The target is amidophosphoribosyltransferase from Staphylococcus.

Target sequence: MTKCIQCHENIFESLNAQNFYKKPSPWCAHCIEQWKVVGMTMYQRCPRCLKLLDINEEKCRDCLFLSMHYVLMNRLHCQFQYKGIMKSTIHKYKFMKDVALCKILAEQIELPKVNYDYIVPIPSPIERDKARTFNPVTTVLDYKQIQYETLLSTQLRPRQYTMGKQMRLQVDHPFEITSSIDLENKFILLVDDIYTTGITVHKAAKSLFVRKIRKFDVFTFAR

Starting minibinder sequence: SFFDNFEDEEEADIYNFFLELNAEPLAQTDDEGEIESLYRLFHAYYKGGDEAAFEELKRRVSQ

Here is the predicted structure of the unmutated complex.
Amino acid sequence: MTKCIQCHENIFESLNAQNFYKKPSPWCAHCIEQWKVVGMTMYQRCPRCLKLLDINEEKCRDCLFLSMHYVLMNRLHCQFQYKGIMKSTIHKYKFMKDVALCKILAEQIELPKVNYDYIVPIPSPIERDKARTFNPVTTVLDYKQIQYETLLSTQLRPRQYTMGKQMRLQVDHPFEITSSIDLENKFILLVDDIYTTGITVHKAAKSLFVRKIRKFDVFTFAR
Amino acid sequence: SFFDNFEDEEEADIYNFFLELNAEPLAQTDDEGEIESLYRLFHAYYKGGDEAAFEELKRRVSQ
Repeated sequence: MTKCIQCHENIFESLNAQNFYKKPSPWCAHCIEQWKVVGMTMYQRCPRCLKLLDINEEKCRDCLFLSMHYVLMNRLHCQFQYKGIMKSTIHKYKFMKDVALCKILAEQIELPKVNYDYIVPIPSPIERDKARTFNPVTTVLDYKQIQYETLLSTQLRPRQYTMGKQMRLQVDHPFEITSSIDLENKFILLVDDIYTTGITVHKAAKSLFVRKIRKFDVFTFAR
Repeated sequence: SFFDNFEDEEEADIYNFFLELNAEPLAQTDDEGEIESLYRLFHAYYKGGDEAAFEELKRRVSQ
């Protein structure tokens, strides 16, 4: 008798002609279906960032605007939409820092089978008064035994103010490169948990392009 | 106000995208009228596909 890795309900499956040779799933049928429902669809999406395009949107306007400020990613690799079981799993994972939820995410995702020179996770902001080592991205990469380079750091300064000027100041923190590794002409995979507008990964790439990288892809758990 | 994002989550997301794209140049100005003017051009193209607004936005940000 086994329990579902997601919901912890008992998994009961009778042996028959269709399944006696198959490895049992660690997921119950209900959770398998929930994960299937949040799978990335390819219909009417930007081929670069996978944004669902409006009916009249001939070119992805998010990527178009990003291109005015940044060298764009080559493409986003993402298997799941940020909704339903994926959204709840990521939310609980980041909030509770639960190793079991790390295993769940690691078992659902697969990095692209492309030869990258370096895999570079987007850093979690360092909290000033804590020696915190939890990064939701690197914890999943460690579970999957994927080698990566921690080349980037950032500091988040939370502020709230009634004027838009203060909000503009809050988003003004660049990523810093914390290594002297040779990045010239390298193909980089940036890894983050969620792709929303692409600002975060493109800011990180801007710092890497100062070091003359060739191009980059992005991988995220959800979009 | 037009910039109140509490009424529509999508409109708040669009405004935040504009702000994050332009954080550095916008941090150099206190002219809220110019910021609003640029945002109106951005929004007209981003949401409505107004090609003339996009060309004007490109002209103004490139100086």

The structures and binding effects described here may be believable, but all of them are computed and none is measured.

What happens when the binder's Leu21, in helix 1, is mutated to Tyr? The modelled interaction gets much weaker. Leu21 nestles among the target's Phe65, Leu66, His69 and Ile199 and makes a backbone hydrogen bond to His69, whereas the Tyr design cannot be placed reliably on the target. The site probably has too little room for a long ring with a polar tip. The starting sequence remains the working design.

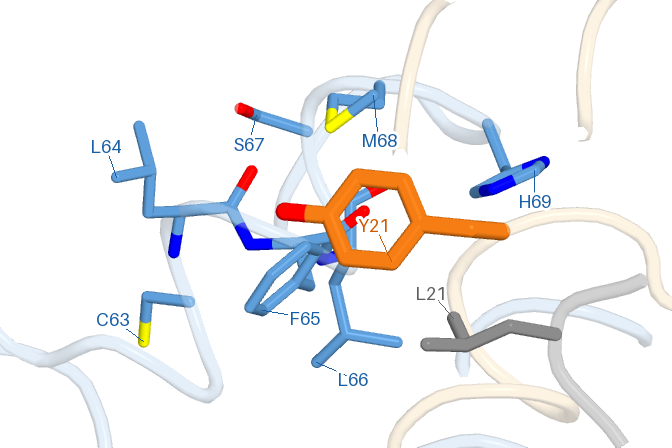
Leu21 to Tyr, laid onto the earlier pose, with the old side chain in gray, the new one in orange and target residues including Phe65, Leu66 and His69 in blue. The close-ups each come from a single predicted structure, whose polar contacts are dashed; some don't hold up in repeat predictions, and the text doesn't count them.

How does the binder respond to Phe17 to Tyr, one turn back along helix 1? The modelled interaction stays about the same. Phe17 touches the target's Asp62, Phe65, Leu66, Thr197 and Ile199, and Tyr lets go of Phe65 and Leu66. Elsewhere, binder Leu19 reaches target Met167 and binder Asn22 hydrogen-bonds to target His69, while binder Tyr46 loses contacts with target Arg61 and Asp62. The gains and losses may cancel, and Phe17 stays.

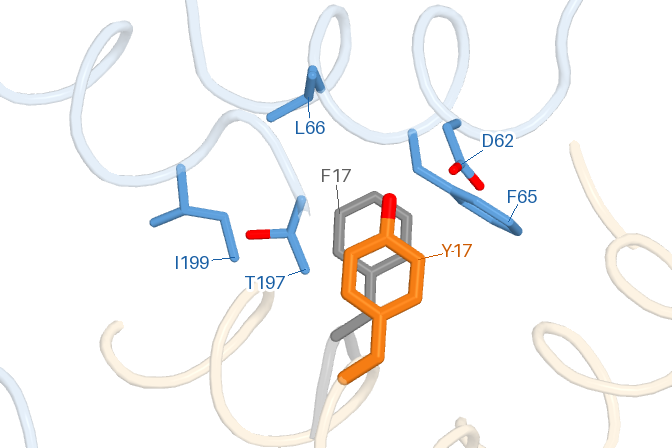
Phe17 to Tyr, with target Asp62, Phe65, Leu66, Thr197 and Ile199.

What about Glu24 to His, also in helix 1? There is little change in the modelled interaction. Neither side chain makes lasting contact with the target, which likely explains why removing the negative charge matters so little. The mutation is not kept.

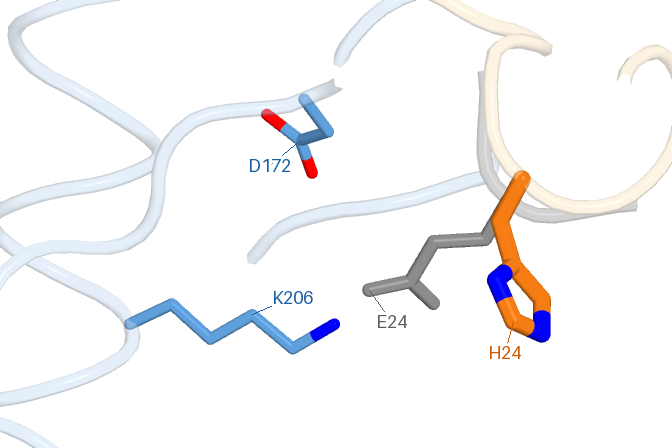
Glu24 to His, with target Asp172 and Lys206.

What does Tyr46 to Asp do in the binder's helix 2? It greatly weakens the modelled interaction. Tyr46 lies against the target's Arg61, Asp62 and Phe65, with a hydrogen bond to Asp62 and a backbone hydrogen bond to Arg61. With Asp, no dependable bound arrangement emerges. Losing the ring and bringing a negative charge near target Asp62 could both contribute, and the working design keeps Tyr46.

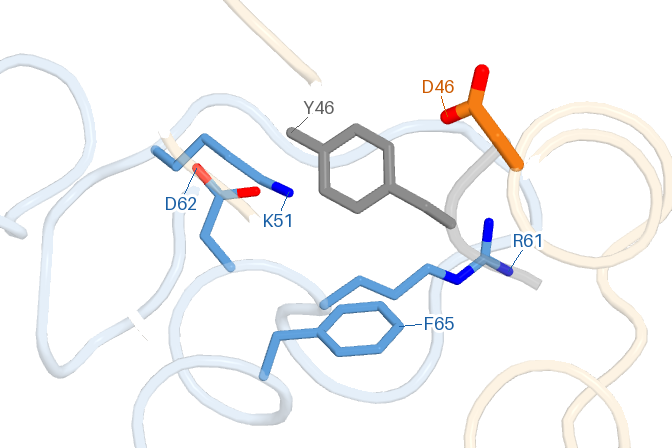
Tyr46 to Asp, laid onto the earlier pose, with target Lys51, Arg61, Asp62 and Phe65.

And the neighbouring mutation, Tyr45 to Phe? The modelled interaction gets much stronger. Both rings rest against the target's Arg61, Leu64 and Phe65, but the binder shifts, and its Tyr46 and Phe54 give up packing with target Arg61 and Leu64, respectively. These contacts do not explain the gain, though a largely nonpolar patch may prefer a ring with no hydroxyl to bury. Phe45 joins the working design.

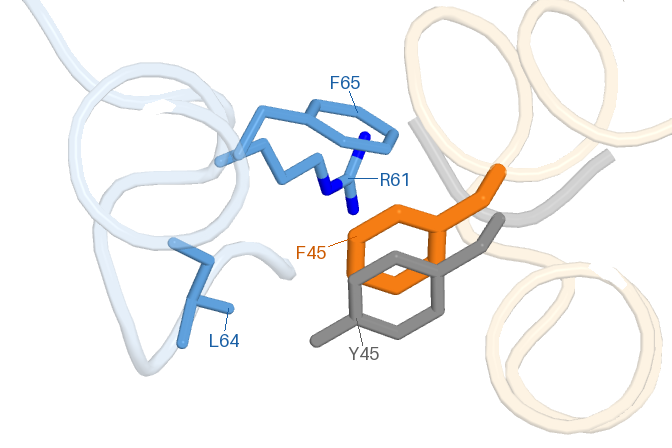
Tyr45 to Phe, with target Arg61, Leu64 and Phe65.

With Phe45 in place, how does Tyr46 to Glu fare? The result is a far weaker modelled interaction. The hydrogen bonds to target Arg61 and Asp62 disappear along with the contact to target Phe65, and the binder sits differently, with Glu46 holding on to nothing. Glu reaches farther than Asp, but apparently neither acid can stand in for the aromatic ring. Tyr46 stays.

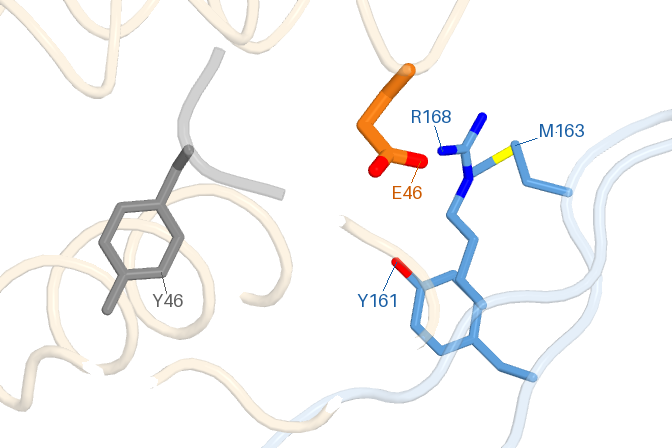
Tyr46 to Glu, with the old binder laid onto the new pose and target Tyr161, Met163 and Arg168.

What follows from Ser62 to Thr, near the end of the binder's helix 3? The modelled interaction strengthens. Ser has no persistent partner, whereas Thr meets the target's Met68. The binder also shifts, and its Phe54 regains contact with target Leu64. The added methyl group plausibly gives the methionine a small nonpolar surface to lean on. Thr62 is carried forward alongside Phe45.

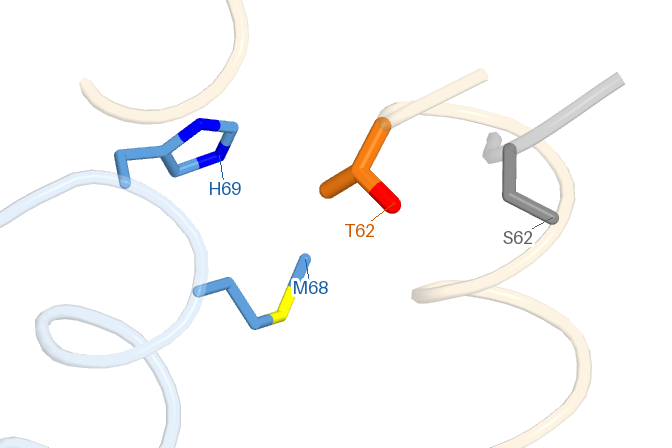
Ser62 to Thr, with target Met68 and His69.

What if Lys47 to Gly in helix 2 comes together with Phe54 to Trp in helix 3? This design's modelled interaction is much weaker. Beforehand, Lys47 grazes target Arg61 and Phe54 covers target Leu64, Phe65 and Met68. Afterwards the binder lies in a different position, with Gly47 out of contact and Trp54 against target Asp62 and Thr197, hydrogen-bonded to the former. Trp may be too bulky for the original site, or Gly may loosen the helix, but the pair cannot separate these causes. Neither is kept.

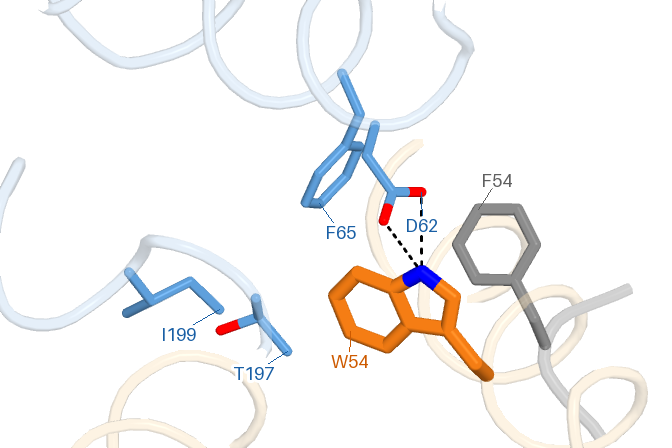
Phe54 to Trp, with the old binder laid onto the new pose and target Asp62, Phe65, Thr197 and Ile199.

How does Tyr15 to Phe, in helix 1, turn out? The modelled interaction weakens sharply. Neither ring is in steady contact with the target, yet the binder shifts and its Phe17 loses target Asp62, Phe65 and Thr197. Binder Phe3 picks up target Met163, while binder Glu10 meets target Thr197 and comes close to the like charge of target Asp62. The effect seems indirect, perhaps because the hydroxyl helps position helix 1. Tyr15 is retained.

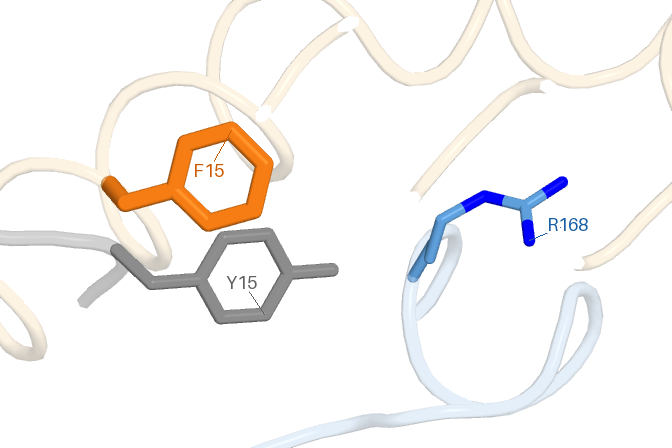
Tyr15 to Phe, with target Arg168.

What comes of pairing Phe17 to Asn with Leu21 to Ser? Together they make the modelled interaction far weaker. In the working design, these helix 1 residues span the target's Asp62, Phe65, Leu66, His69, Thr197 and Ile199. In the new, different pose, Asn17 hydrogen-bonds to target Tyr70 and touches Ile199, and Ser21 keeps only target His69. Small polar groups probably cannot replace the lost nonpolar surface, although each mutation's share is unknown. Both are dropped.

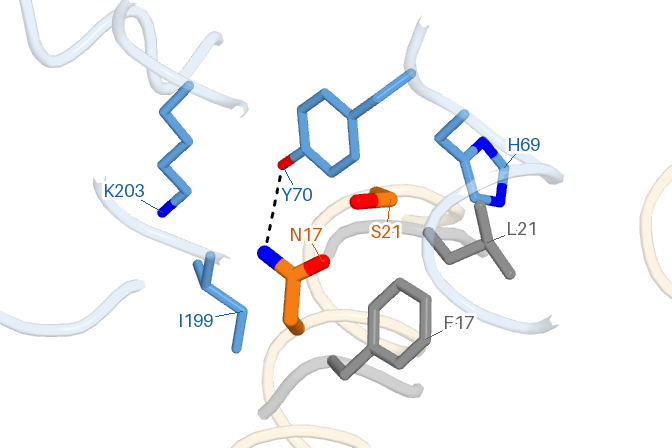
Phe17 to Asn and Leu21 to Ser, with the old binder laid onto the new pose and target His69, Tyr70, Ile199 and Lys203.

What is the effect of Lys47 to Glu in helix 2? The modelled interaction becomes much weaker. Lys47 only brushes the target's Arg61, yet the Glu design finds no convincing placement. So faint a contact does not explain this, especially as Glu might be expected to attract Arg. Lys may instead support the binder's helix or its charge balance, which would also fit the earlier design containing Gly47. It stays in the working design.

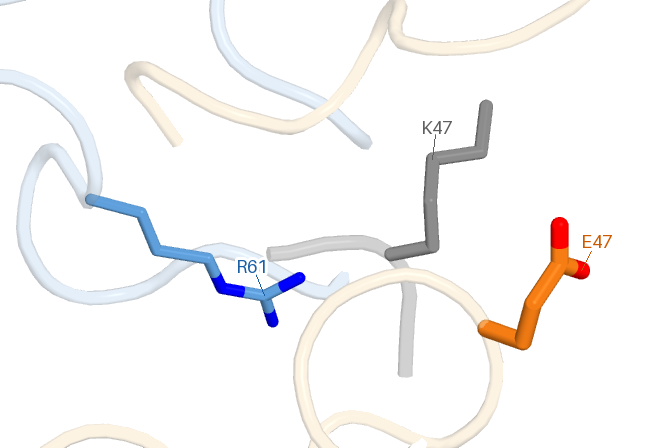
Lys47 to Glu, laid onto the earlier pose, with target Arg61.

Where does Ala23 to Tyr, in helix 1, lead? It leads to a much weaker modelled interaction. Ala23 just reaches the target's Arg159, and Tyr forms a hydrogen bond with that residue. However, binder Phe17 loses target Phe65, and binder Phe45 loses a backbone hydrogen bond to target Arg61. Fitting a large ring at the edge may disturb the centre of the interface. Ala23 remains.

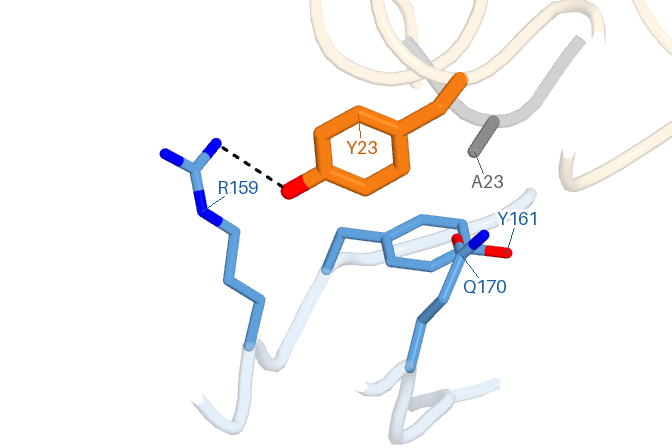
Ala23 to Tyr, with target Arg159, Tyr161 and Gln170.

How about Asn22 to Glu, next door in helix 1? The modelled interaction holds roughly steady. Both side chains hydrogen-bond to the target's His69, so the extra length and charge seem tolerable while that bond survives. The working design keeps Asn22.

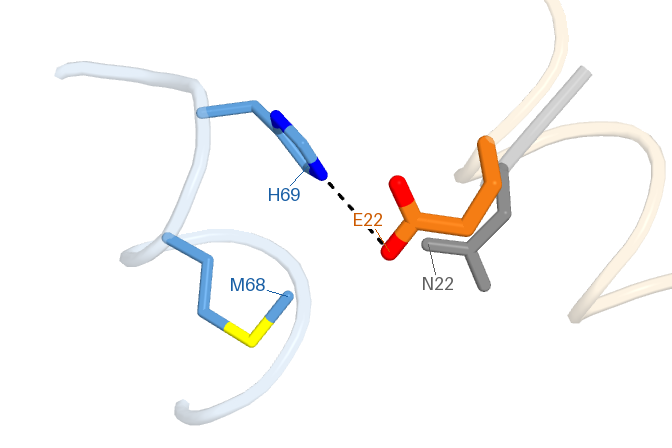
Asn22 to Glu, with target Met68 and His69.

What happens with Leu21 to Gly? The modelled interaction gets far weaker. Gly has no side chain to fill the space beside the target's Phe65, Leu66 and His69, and the binder's position becomes uncertain. Gly also tends to destabilize helices. Taken with the Tyr and Ser designs, this suggests a site suited to a medium-sized nonpolar residue, and Leu21 stays.

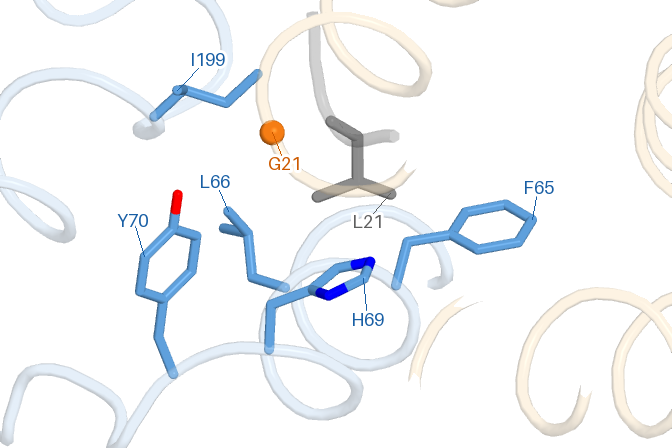
Leu21 to Gly, laid onto the earlier pose, with target Phe65, Leu66, His69, Tyr70 and Ile199.

What if Ala23 to Tyr is combined with Thr29 to Ile, in the loop after helix 1? The modelled interaction is much weaker than the working design's. Tyr23 again hydrogen-bonds to target Arg159 and now also lies against it and Val171, while Ile29 skims target Tyr161, where Thr had no stable contact. The binder shifts, and its Phe45 loses the backbone hydrogen bond to target Arg61. Tyr23 alone causes a large decline, so Ile29 need not be responsible. The pair is set aside.

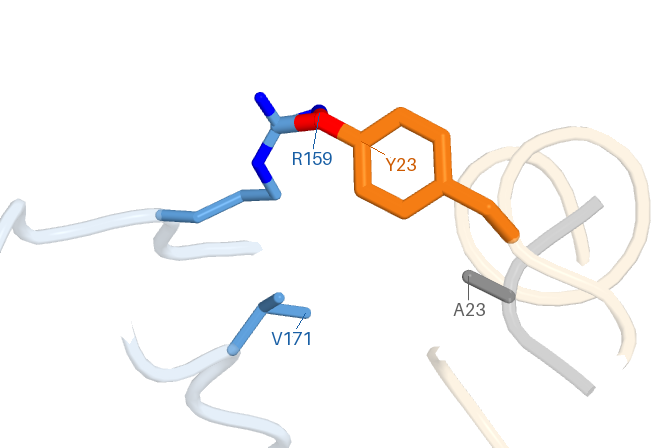
Ala23 to Tyr, with the old binder laid onto the new pose and target Arg159 and Val171.

How does Asp13 to Phe, in helix 1, fare alongside Thr29 to Ile? The modelled interaction gets stronger. Asp13 has no regular partner, but Phe13 settles against the target's Thr197. Position 29 makes no lasting contact before or after. Binder Phe45 loses its backbone hydrogen bond to target Arg61 here too, so that bond appears dispensable. The new ring may extend the nonpolar face of helix 1, but neither mutation is tested alone, so the gain belongs to the pair. Both enter the working design.

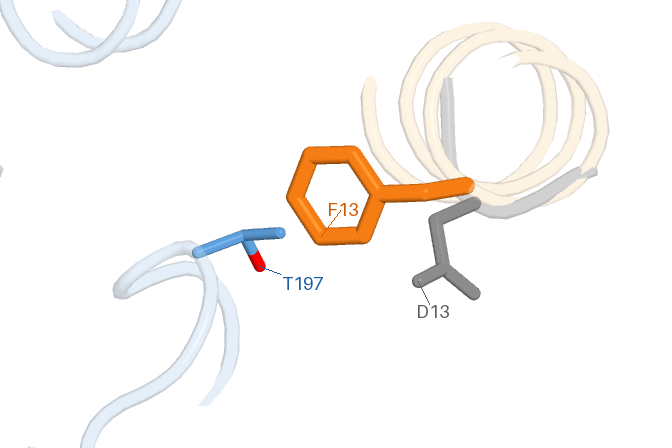
Asp13 to Phe, with target Thr197.

What do Tyr15 to Ser and Asn22 to Gln do together in helix 1? They weaken the modelled interaction greatly. Ser15 loses a light touch on target Met167, and Gln22 trades the hydrogen bond to target His69 for glancing contact with target Tyr161 and Thr162. As the binder shifts, its Leu21, Glu32 and Thr62 lose the target's Leu66, Lys165 and Met68, respectively. Either mutation could be responsible, although the Phe15 design also points to sensitivity at position 15. Neither is carried forward.

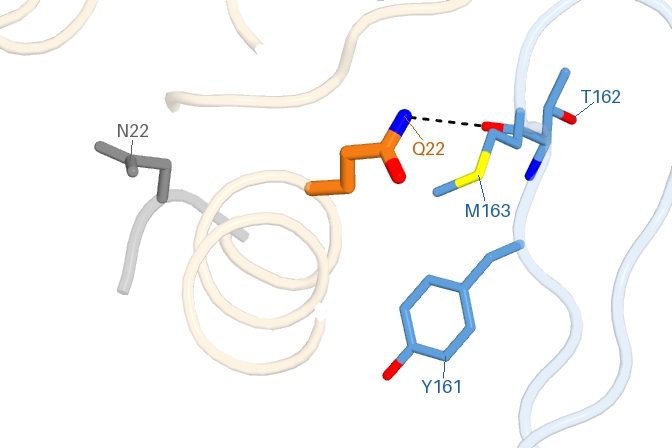
Asn22 to Gln, with the old binder laid onto the new pose and target Tyr161, Thr162 and Met163.

The best design overall carries Asp13 to Phe, Thr29 to Ile, Tyr45 to Phe and Ser62 to Thr. Its modelled interaction is much stronger than the starting design's, and its interface is predicted with confidence.

Final sequence: SFFDNFEDEEEAFIYNFFLELNAEPLAQIDDEGEIESLYRLFHAFYKGGDEAAFEELKRRVTQ

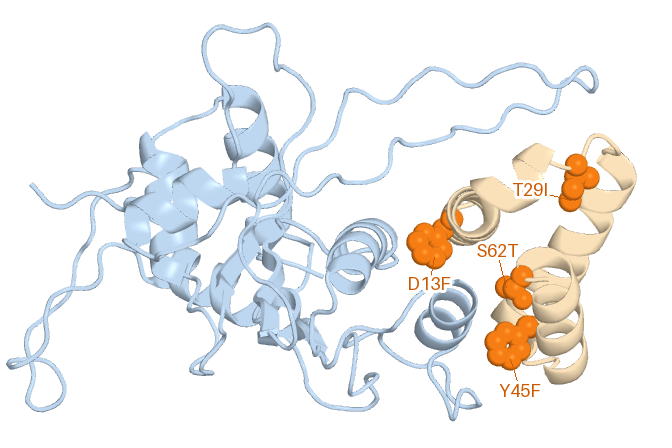
The whole final complex, with the target in pale blue, the binder in pale orange and the side chains that differ from the start as orange spheres.

Against this target, the predictions favor a binder that surrounds the target's Phe65 with nonpolar and aromatic side chains from all three helices: Phe17, Leu21, Phe42, Phe45, Tyr46, Phe54 and Leu57. Among the residues tried, position 21 does best with Leu and position 45 with Phe, while position 17 accepts Phe or Tyr. Position 46 favors Tyr, which combines ring packing with a hydrogen bond to target Asp62. Around this core, the predictions favor Thr62 against target Met68, Asn or Glu at position 22 to hydrogen-bond with target His69, and Phe13 against target Thr197, tested only together with Ile29.

The predictions argue against acids at binder positions 46 and 47, Tyr or Gly at 21, small polar residues at 17 and 21 together, Gly47 paired with Trp54, and Tyr at 23 despite its added hydrogen bond. They also favor leaving the binder's Tyr15 and Lys47 alone, since even residues that scarcely meet the target can matter greatly to the modelled interaction.